# Substitutions in an antibody Fv directed at a Corallococcus protein

The target was a carboxypeptidase regulatory-like domain-containing protein from Corallococcus, of which the sequence used may represent a single domain.

Target sequence: MTRPVRERVRTRLSVAIQVVGAVSGRVLTSRVGFLFPDPEQHWEPRLTSDGYHVFVGIPVGNHVVRITAPAHQPLDTAFTVPESPDDSNAVLTFALQPLPLPAIR

Starting Fv: VH: QVQLKESGPGLVAPSQSLSITCTVSGFSLTKYTISWIRQPPGKGLEWLGVILGIGTTNYNSAFLSRLSISKDNSKSQVFLKMNSLQTDDTAIYYCVRDTNDYSDVWGAGTTVTVSS VL: DVLMTQTPLSLPVSLGDQASISCRSSQSFNYEGVSLDVEWYLQKPGQSPQLLIYKTSNRFSGVPDRFSGSGSGTDFTLKINRVEAEDLGLYYCFQALYNPATFGGGTKLEIK

The site lay mostly in loops: Ala22 to Val27, Ser30 and Arg31, Pro70 and Ala71, and the stretch from Gln97 to Leu101. Neighbouring strand residues, including Thr93 and Ala95, completed it. All structures and binding outcomes described here came from computation, not from experiment.

Residues are numbered sequentially along each chain, without an antibody numbering scheme. Those marked VH or VL belong to the binder, and all others to the target. Each step altered the best design so far, termed the parent sequence, and was judged against it.

## Step 1: VL p.Asn99Glu

VL Asn99, in CDR-L3, only grazed target Val23. Replacing it with glutamate was predicted to impair binding severely, and the change was discarded. The variant could not be placed on the target with confidence. A longer, charged side chain was probably ill suited to the nonpolar valine.

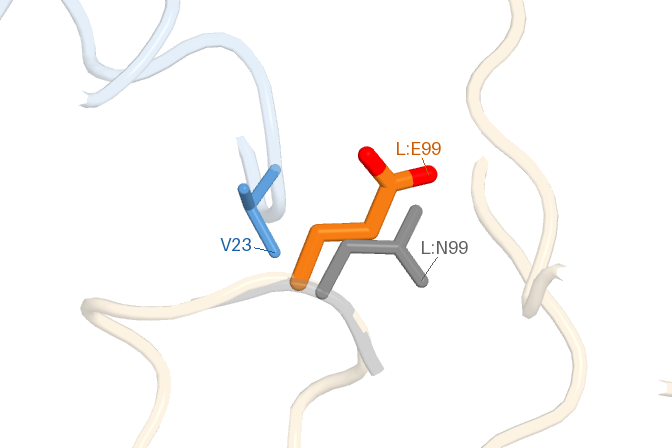
VL p.Asn99Glu laid onto the parent's pose near target Val23, with the old side chain gray, the new one orange and the target blue. Each close-up shows one of several predicted models, with close polar atoms joined by dashes; the text counts only contacts that most of the models share.

## Step 2: VL p.Asn99Ser

The same asparagine at the edge of Val23 was changed to serine. Predicted binding was essentially unchanged, so the parent sequence stood. The serine rested against Val23, and VL Gln27 gained contact with Leu101. The position apparently accepted a small, neutral side chain more readily than glutamate.

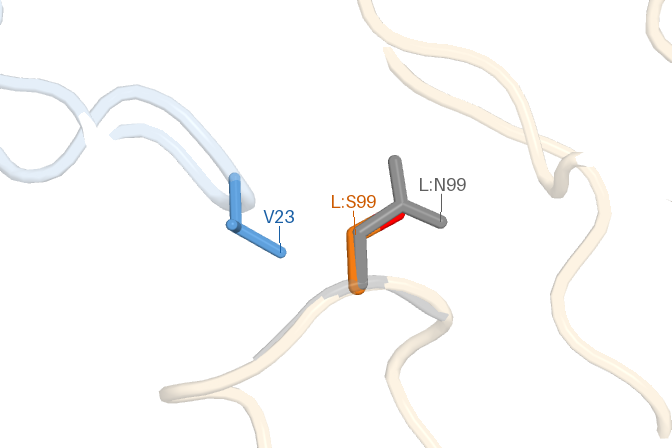
VL p.Asn99Ser beside target Val23.

## Step 3: VH p.Ile54His

VH Ile54, in CDR-H2, lay against target Thr93 and was exchanged for histidine. This was predicted to make little difference to binding and was not retained. The histidine made no stable contact, suggesting that packing on Thr93 contributed little.

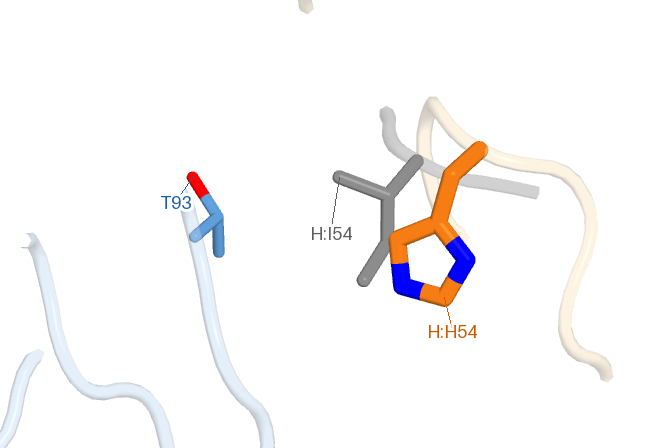
VH p.Ile54His and target Thr93.

## Step 4: VH p.Tyr102Phe and VL p.Phe94Lys

VH Tyr102 in CDR-H3 and VL Phe94 in CDR-L3 each brushed target Arg26. Together, their substitutions were predicted to impair binding and were dropped. No reliable pose emerged. Lysine may have repelled the arginine or disturbed packing between VH and VL, although the loss of the tyrosine hydroxyl could also have mattered.

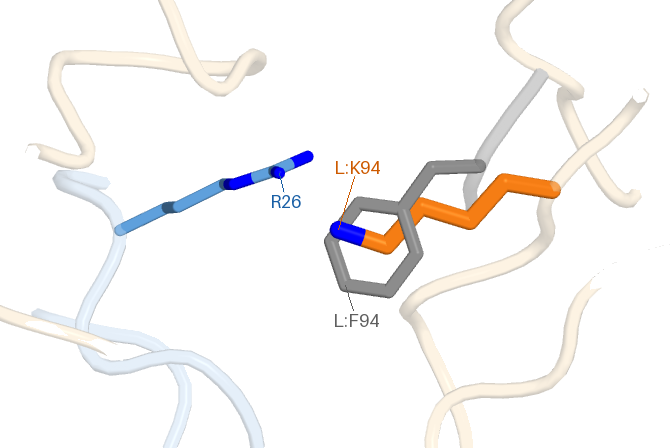
VL p.Phe94Lys near target Arg26.

## Step 5: VH p.Leu52Asn, VH p.Asn58Ser, VL p.Phe29Pro and VL p.Tyr31Ser

In CDR-H2, VH Leu52 contacted Gly25 and VH Asn58 contacted Val23. In CDR-L1, VL Phe29 skimmed Ala71, while VL Tyr31 covered Pro70, Ala71 and Leu99. The four substitutions were predicted to impair binding greatly and were rejected. The model found no convincing arrangement of the complex. Removing a leucine and two aromatic rings plausibly cost too much nonpolar surface, but no single change could be blamed.

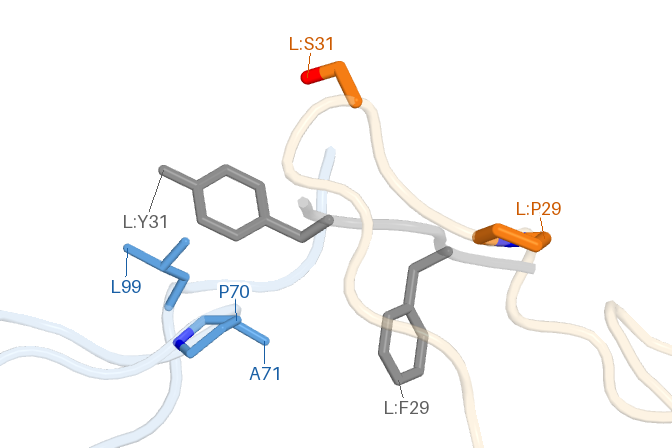
VL p.Tyr31Ser and VL p.Phe29Pro laid onto the parent's pose, with target Pro70, Ala71 and Leu99.

## Step 6: VH p.Thr56Val, VH p.Asn100Pro, VH p.Asp101Thr and VL p.Tyr98Phe

VH Thr56, in CDR-H2, had no lasting target contact. In CDR-H3, VH Asn100 lay against Val27 and shared a backbone hydrogen bond with it, while VH Asp101 lightly touched Arg26 and Val27. VL Tyr98, in CDR-L3, rested on Pro98 and Leu101. The set was predicted to improve binding and became the parent sequence.

VH Pro100 preserved both interactions with Val27, and VH Thr101 formed a backbone hydrogen bond to Arg26. VL Phe98 kept only Leu101, VH Val56 remained out of contact, and VL Ala96 lost its hydrogen bond to Ser24. Proline restricts backbone motion while leaving its carbonyl free to accept a hydrogen bond, so it may have steadied CDR-H3. Its contribution was not isolated.

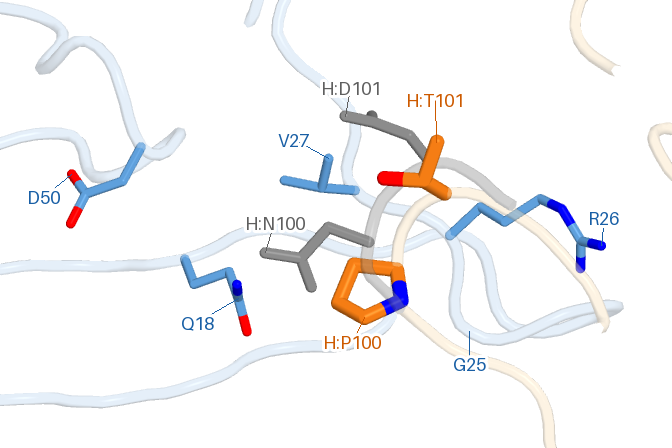
VH p.Asn100Pro and VH p.Asp101Thr with target Gln18, Gly25, Arg26, Val27 and Asp50.

## Step 7: VH p.Thr33Leu, VH p.Thr101Pro, VL p.Leu97His and VL p.Phe98Tyr

VH Thr33, in CDR-H1, bordered Ser24 and Gly25, and VH Thr101 held the backbone bond to Arg26. In CDR-L3, VL Leu97 lightly touched Val23, His72 and Pro98, and VL Phe98 lay on Leu101. A large impairment of binding was predicted, and the parent sequence was kept. The variant lacked a dependable pose. A second consecutive proline may have distorted CDR-H3, or leucine may have crowded the Ser24 loop.

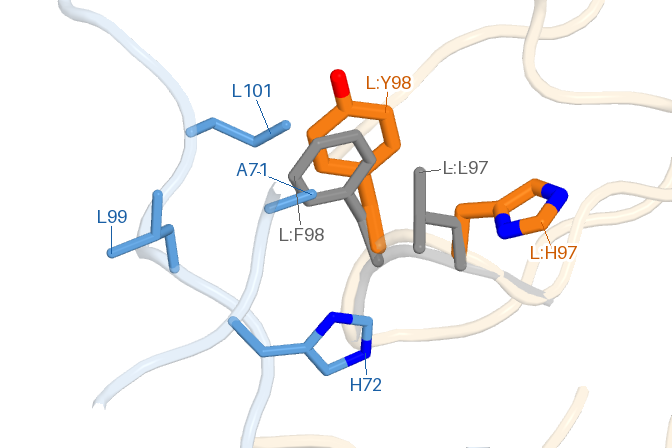
VL p.Phe98Tyr and VL p.Leu97His laid onto the parent's pose, with target Ala71, His72, Leu99 and Leu101.

## Step 8: VH p.Asn58Ser

VH Asn58 now made only marginal contact with Ala22, Val23 and Gln97. Serine, introduced alone, was predicted to improve binding and was carried forward. It formed a hydrogen bond to the backbone of Ala22, which its shorter side chain probably reached with better geometry. Its presence in step 5 showed how a useful substitution could be hidden within a group.

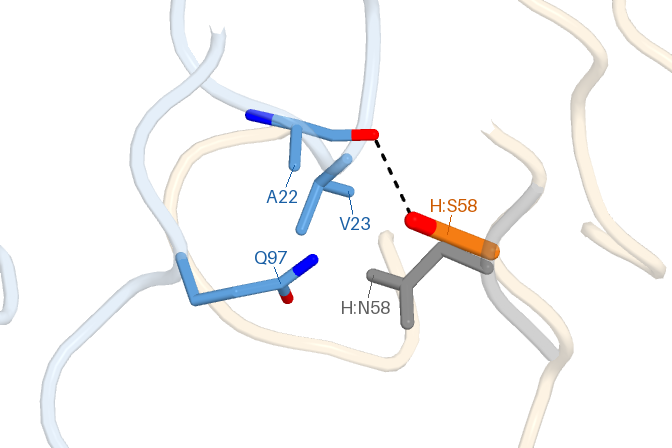
VH p.Asn58Ser with target Ala22, Val23 and Gln97.

## Step 9: VL p.Glu32Leu

VL Glu32, in CDR-L1, had begun with a salt bridge and a backbone hydrogen bond to Arg31, but in this parent it merely skirted Arg31 and Pro70. Leucine was predicted to impair binding markedly and was not adopted. It nevertheless lay against Arg31 and made a backbone hydrogen bond to it, so the contacts did not explain the result.

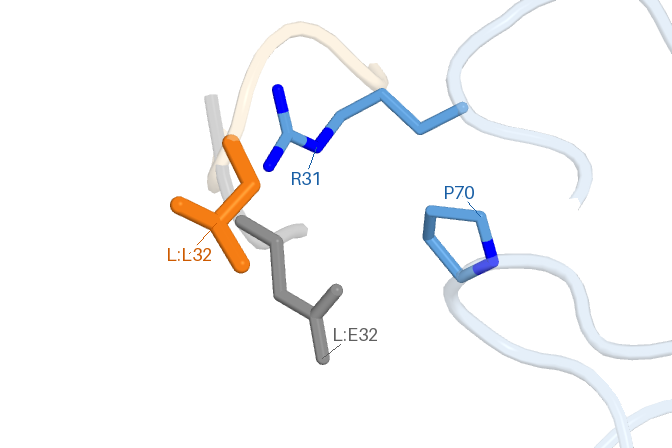
VL p.Glu32Leu with target Arg31 and Pro70.

## Step 10: VL p.Leu97His

VL Leu97, by now resting on Ala71, was replaced with histidine alone. The substitution was predicted to improve binding and entered the parent sequence. The histidine only grazed Val23 and Pro98, offering no evident reason for the gain.

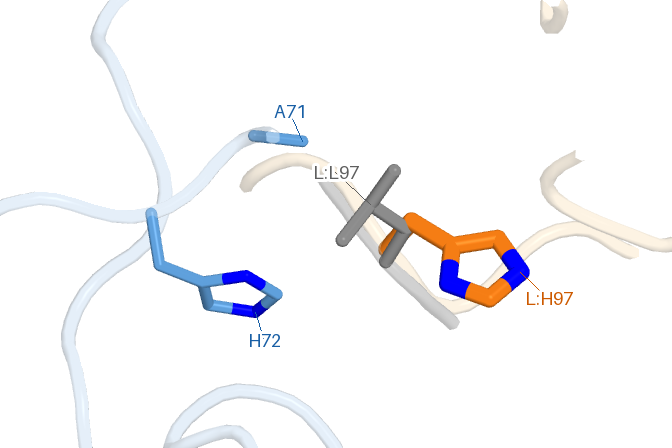
VL p.Leu97His with target Ala71 and His72.

## Step 11: VH p.Tyr102Asn and VL p.Phe98Met

VH Tyr102 sat at the fringe of Arg26, and VL Phe98 lay against Leu101. Replacing both was predicted to impair binding heavily, and neither change was kept. VH Asn102 still brushed Arg26, while VL Met98 reached Pro98 and Leu101. VL Phe29 also gained Leu101, and VL Ala96 gained Arg26. The added contacts thus gave no account of the loss; one or both rings may have helped to shape the binder's loops.

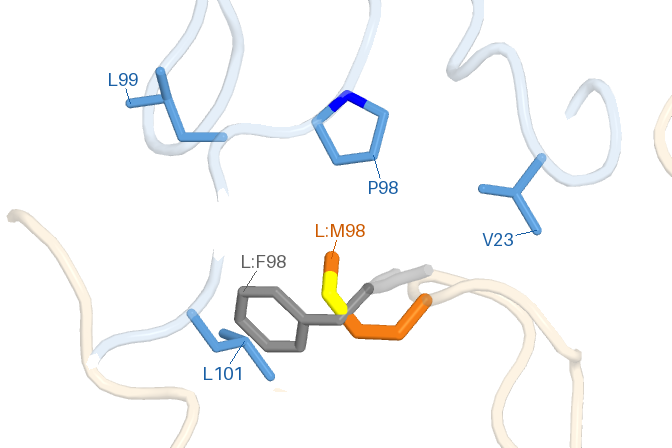
VL p.Phe98Met with target Val23, Pro98, Leu99 and Leu101.

## Step 12: VH p.Thr57Ile and VH p.Asp98Val

VH Thr57, in CDR-H2, had no persistent target contact, whereas VH Asp98, in CDR-H3, formed a salt bridge with Arg26. The pair of substitutions was predicted to improve binding and gave the next parent sequence.

VH Ile57 stayed clear of the target, and VH Val98 only lightly touched Ser24, Gly25 and Arg26. However, VH Ser58 and VL Asn99 now pressed against Val23, and VL Ala96 against Ser24. With VL Glu39 also available to pair with Arg26, a second buried acid may have been unnecessary, and its removal may have let the target loop settle closer. The isoleucine's share remained unknown.

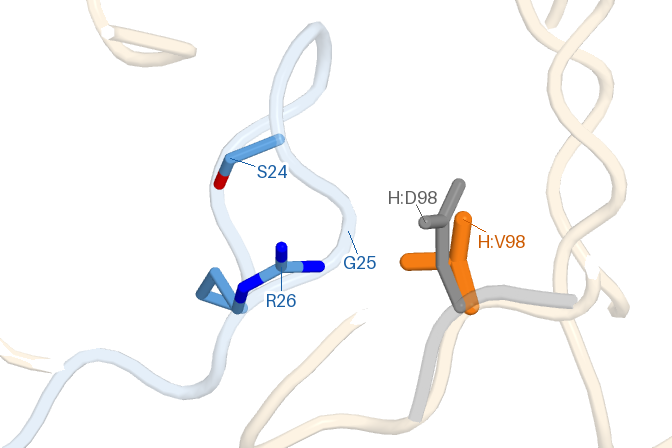
VH p.Asp98Val with target Ser24, Gly25 and Arg26.

## Step 13: VL p.Glu32Trp

VL Glu32, which in this parent made a backbone hydrogen bond to Arg31, was changed to tryptophan. Binding was predicted to stay about the same, and glutamate was retained. The bond persisted, as might be expected of an interaction made through the main chain.

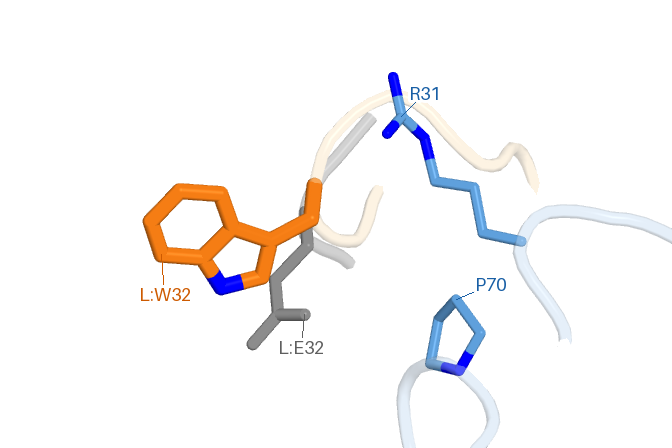
VL p.Glu32Trp with target Arg31 and Pro70.

## Step 14: VH p.Ile34Val and VL p.Glu32Leu

VH Ile34, in CDR-H1, made no steady contact, and VL Glu32 held its backbone bond to Arg31. Their joint replacement had no appreciable predicted effect on binding and was not carried forward.

VH Val34 remained out of contact. VL Leu32 lay against Ala71, and VL Gly33 took over the bond to Arg31. VH Ile54 gained target Phe94, while VL Val34 lost Ser30. The contrast with step 9 suggested that leucine's effect depended on the surrounding sequence, through either the intervening substitutions or VH Val34.

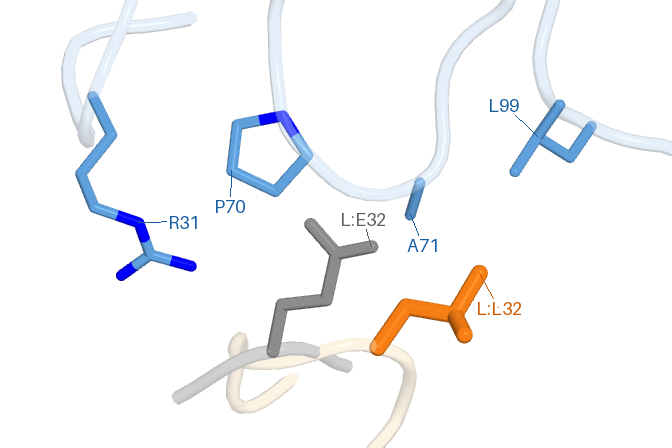
VL p.Glu32Leu with target Arg31, Pro70, Ala71 and Leu99.

## Step 15: VL p.His97Leu

VL His97, in slight contact with Pro98, was returned to leucine. The reversal was predicted to leave binding much as it was, so histidine stayed. The leucine skimmed Ala71, His72 and Pro98; again VH Ile54 gained target Phe94 and VL Val34 lost Ser30. The advantage of histidine in step 10 therefore seemed specific to that earlier background.

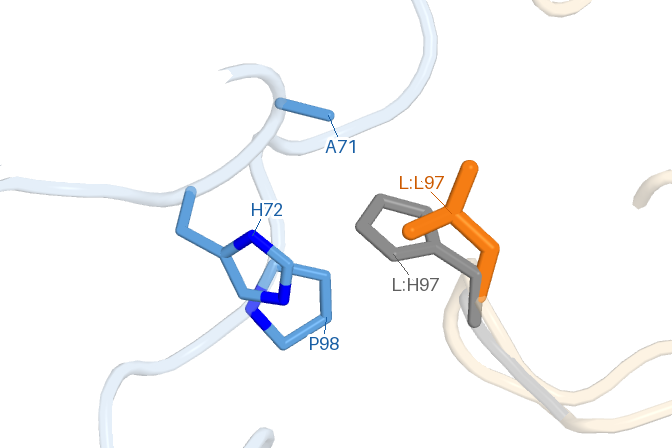
VL p.His97Leu with target Ala71, His72 and Pro98.

## Step 16: VH p.Thr33Met, VH p.Ile54Thr, VH p.Ser103Thr and VL p.Phe98Ser

VH Thr33 bordered Gly25, VH Ile54 lay on Thr93, VH Ser103 in CDR-H3 hydrogen-bonded to Arg26, and VL Phe98 contacted Leu101. This combination was predicted to impair binding and was set aside.

VH Met33 rested on Gly25, VH Thr54 retained only a light touch on Thr93, and VH Thr103 and VL Ser98 kept their predecessors' partners. VH Pro100 gained Gln18 and VL Phe29 gained Leu101, but VH Ser58 lost Val23 and VL Val34 lost Ser30. Looser packing on Val23 and the smaller side chain at Leu101 were possible, unseparated causes.

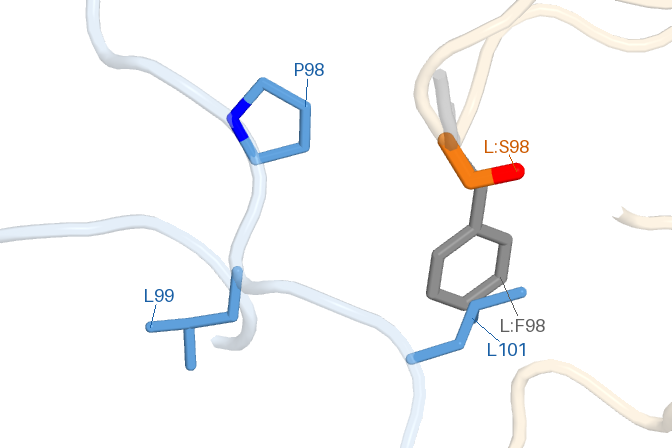
VL p.Phe98Ser with target Pro98, Leu99 and Leu101.

## Step 17: VH p.Val50Ala and VL p.Tyr31Asn

VH Val50, in CDR-H2, sat against Val23, and VL Tyr31 against Ala71. Shrinking both was predicted to impair binding sharply, leaving the parent sequence in place.

VH Ala50 scarcely reached Val23, and VL Asn31 had no stable contact. VH Ser58 also lost Val23, and VL Val34 lost Ser30. New contacts from VH Leu52 to Gly25, VH Ile54 to target Phe94 and VL Phe29 to Ala71 did not compensate. Weakening two nonpolar patches at once was the likely cause.

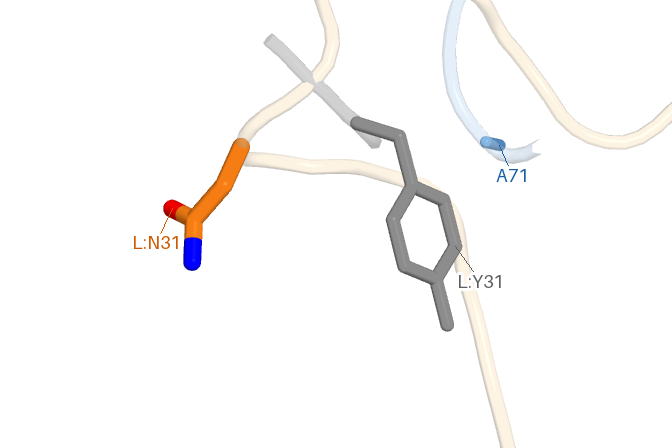
VL p.Tyr31Asn and target Ala71.

## The resulting design and the preferences of the target

The best design was the one obtained in step 12. It carried VH p.Thr56Val, p.Thr57Ile, p.Asn58Ser, p.Asp98Val, p.Asn100Pro and p.Asp101Thr, together with VL p.Leu97His and p.Tyr98Phe. It was predicted to bind far better than the starting Fv, with a confidently modelled interface.

Final Fv: VH: QVQLKESGPGLVAPSQSLSITCTVSGFSLTKYTISWIRQPPGKGLEWLGVILGIGVISYNSAFLSRLSISKDNSKSQVFLKMNSLQTDDTAIYYCVRVTPTYSDVWGAGTTVTVSS VL: DVLMTQTPLSLPVSLGDQASISCRSSQSFNYEGVSLDVEWYLQKPGQSPQLLIYKTSNRFSGVPDRFSGSGSGTDFTLKINRVEAEDLGLYYCFQAHFNPATFGGGTKLEIK

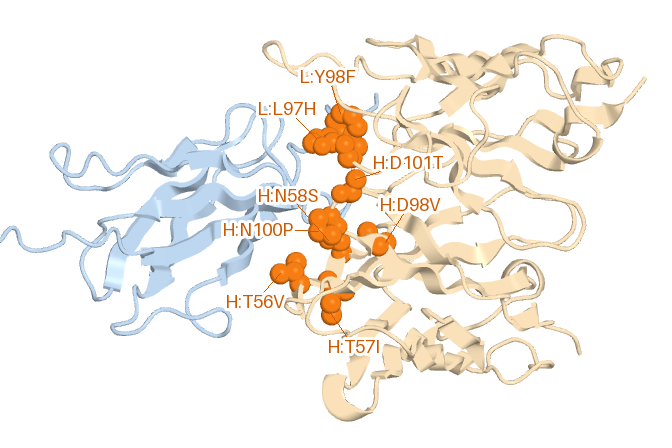
The final complex, with the target pale blue, the binder pale orange and side chains that differ from the start shown as orange spheres.

The predictions favored a close, uncharged enclosure for target Val23, provided by VH Trp47, VH Val50, VH Ser58 and VL Asn99. The small hydroxyl side chain of VH Ser58 also bonded to the Ala22 backbone. Target Arg26 was well served by one acid, VL Glu39, with hydrogen bonds from VH Thr101 and VH Ser103, while VH Pro100 paired with the Val27 backbone.

Elsewhere, the favored surface was largely nonpolar: VL Tyr31, VL Val34 and VL Leu36 over Pro70 and Ala71, and VL Phe98 with VL Val2 against Leu101. VH Ile54, VL Glu32 and VL His97 tolerated alternatives, although the effects at the latter two depended on background.

The clearest thing to avoid was glutamate at VL 99, beside Val23. On the weaker evidence of combined substitutions, the predictions also disfavored lysine at VL 94 near Arg26, a second proline at VH 101, a smaller residue at VH 50, replacement of VH Tyr102, and loss of the aromatic rings at VL 31 and VL 98.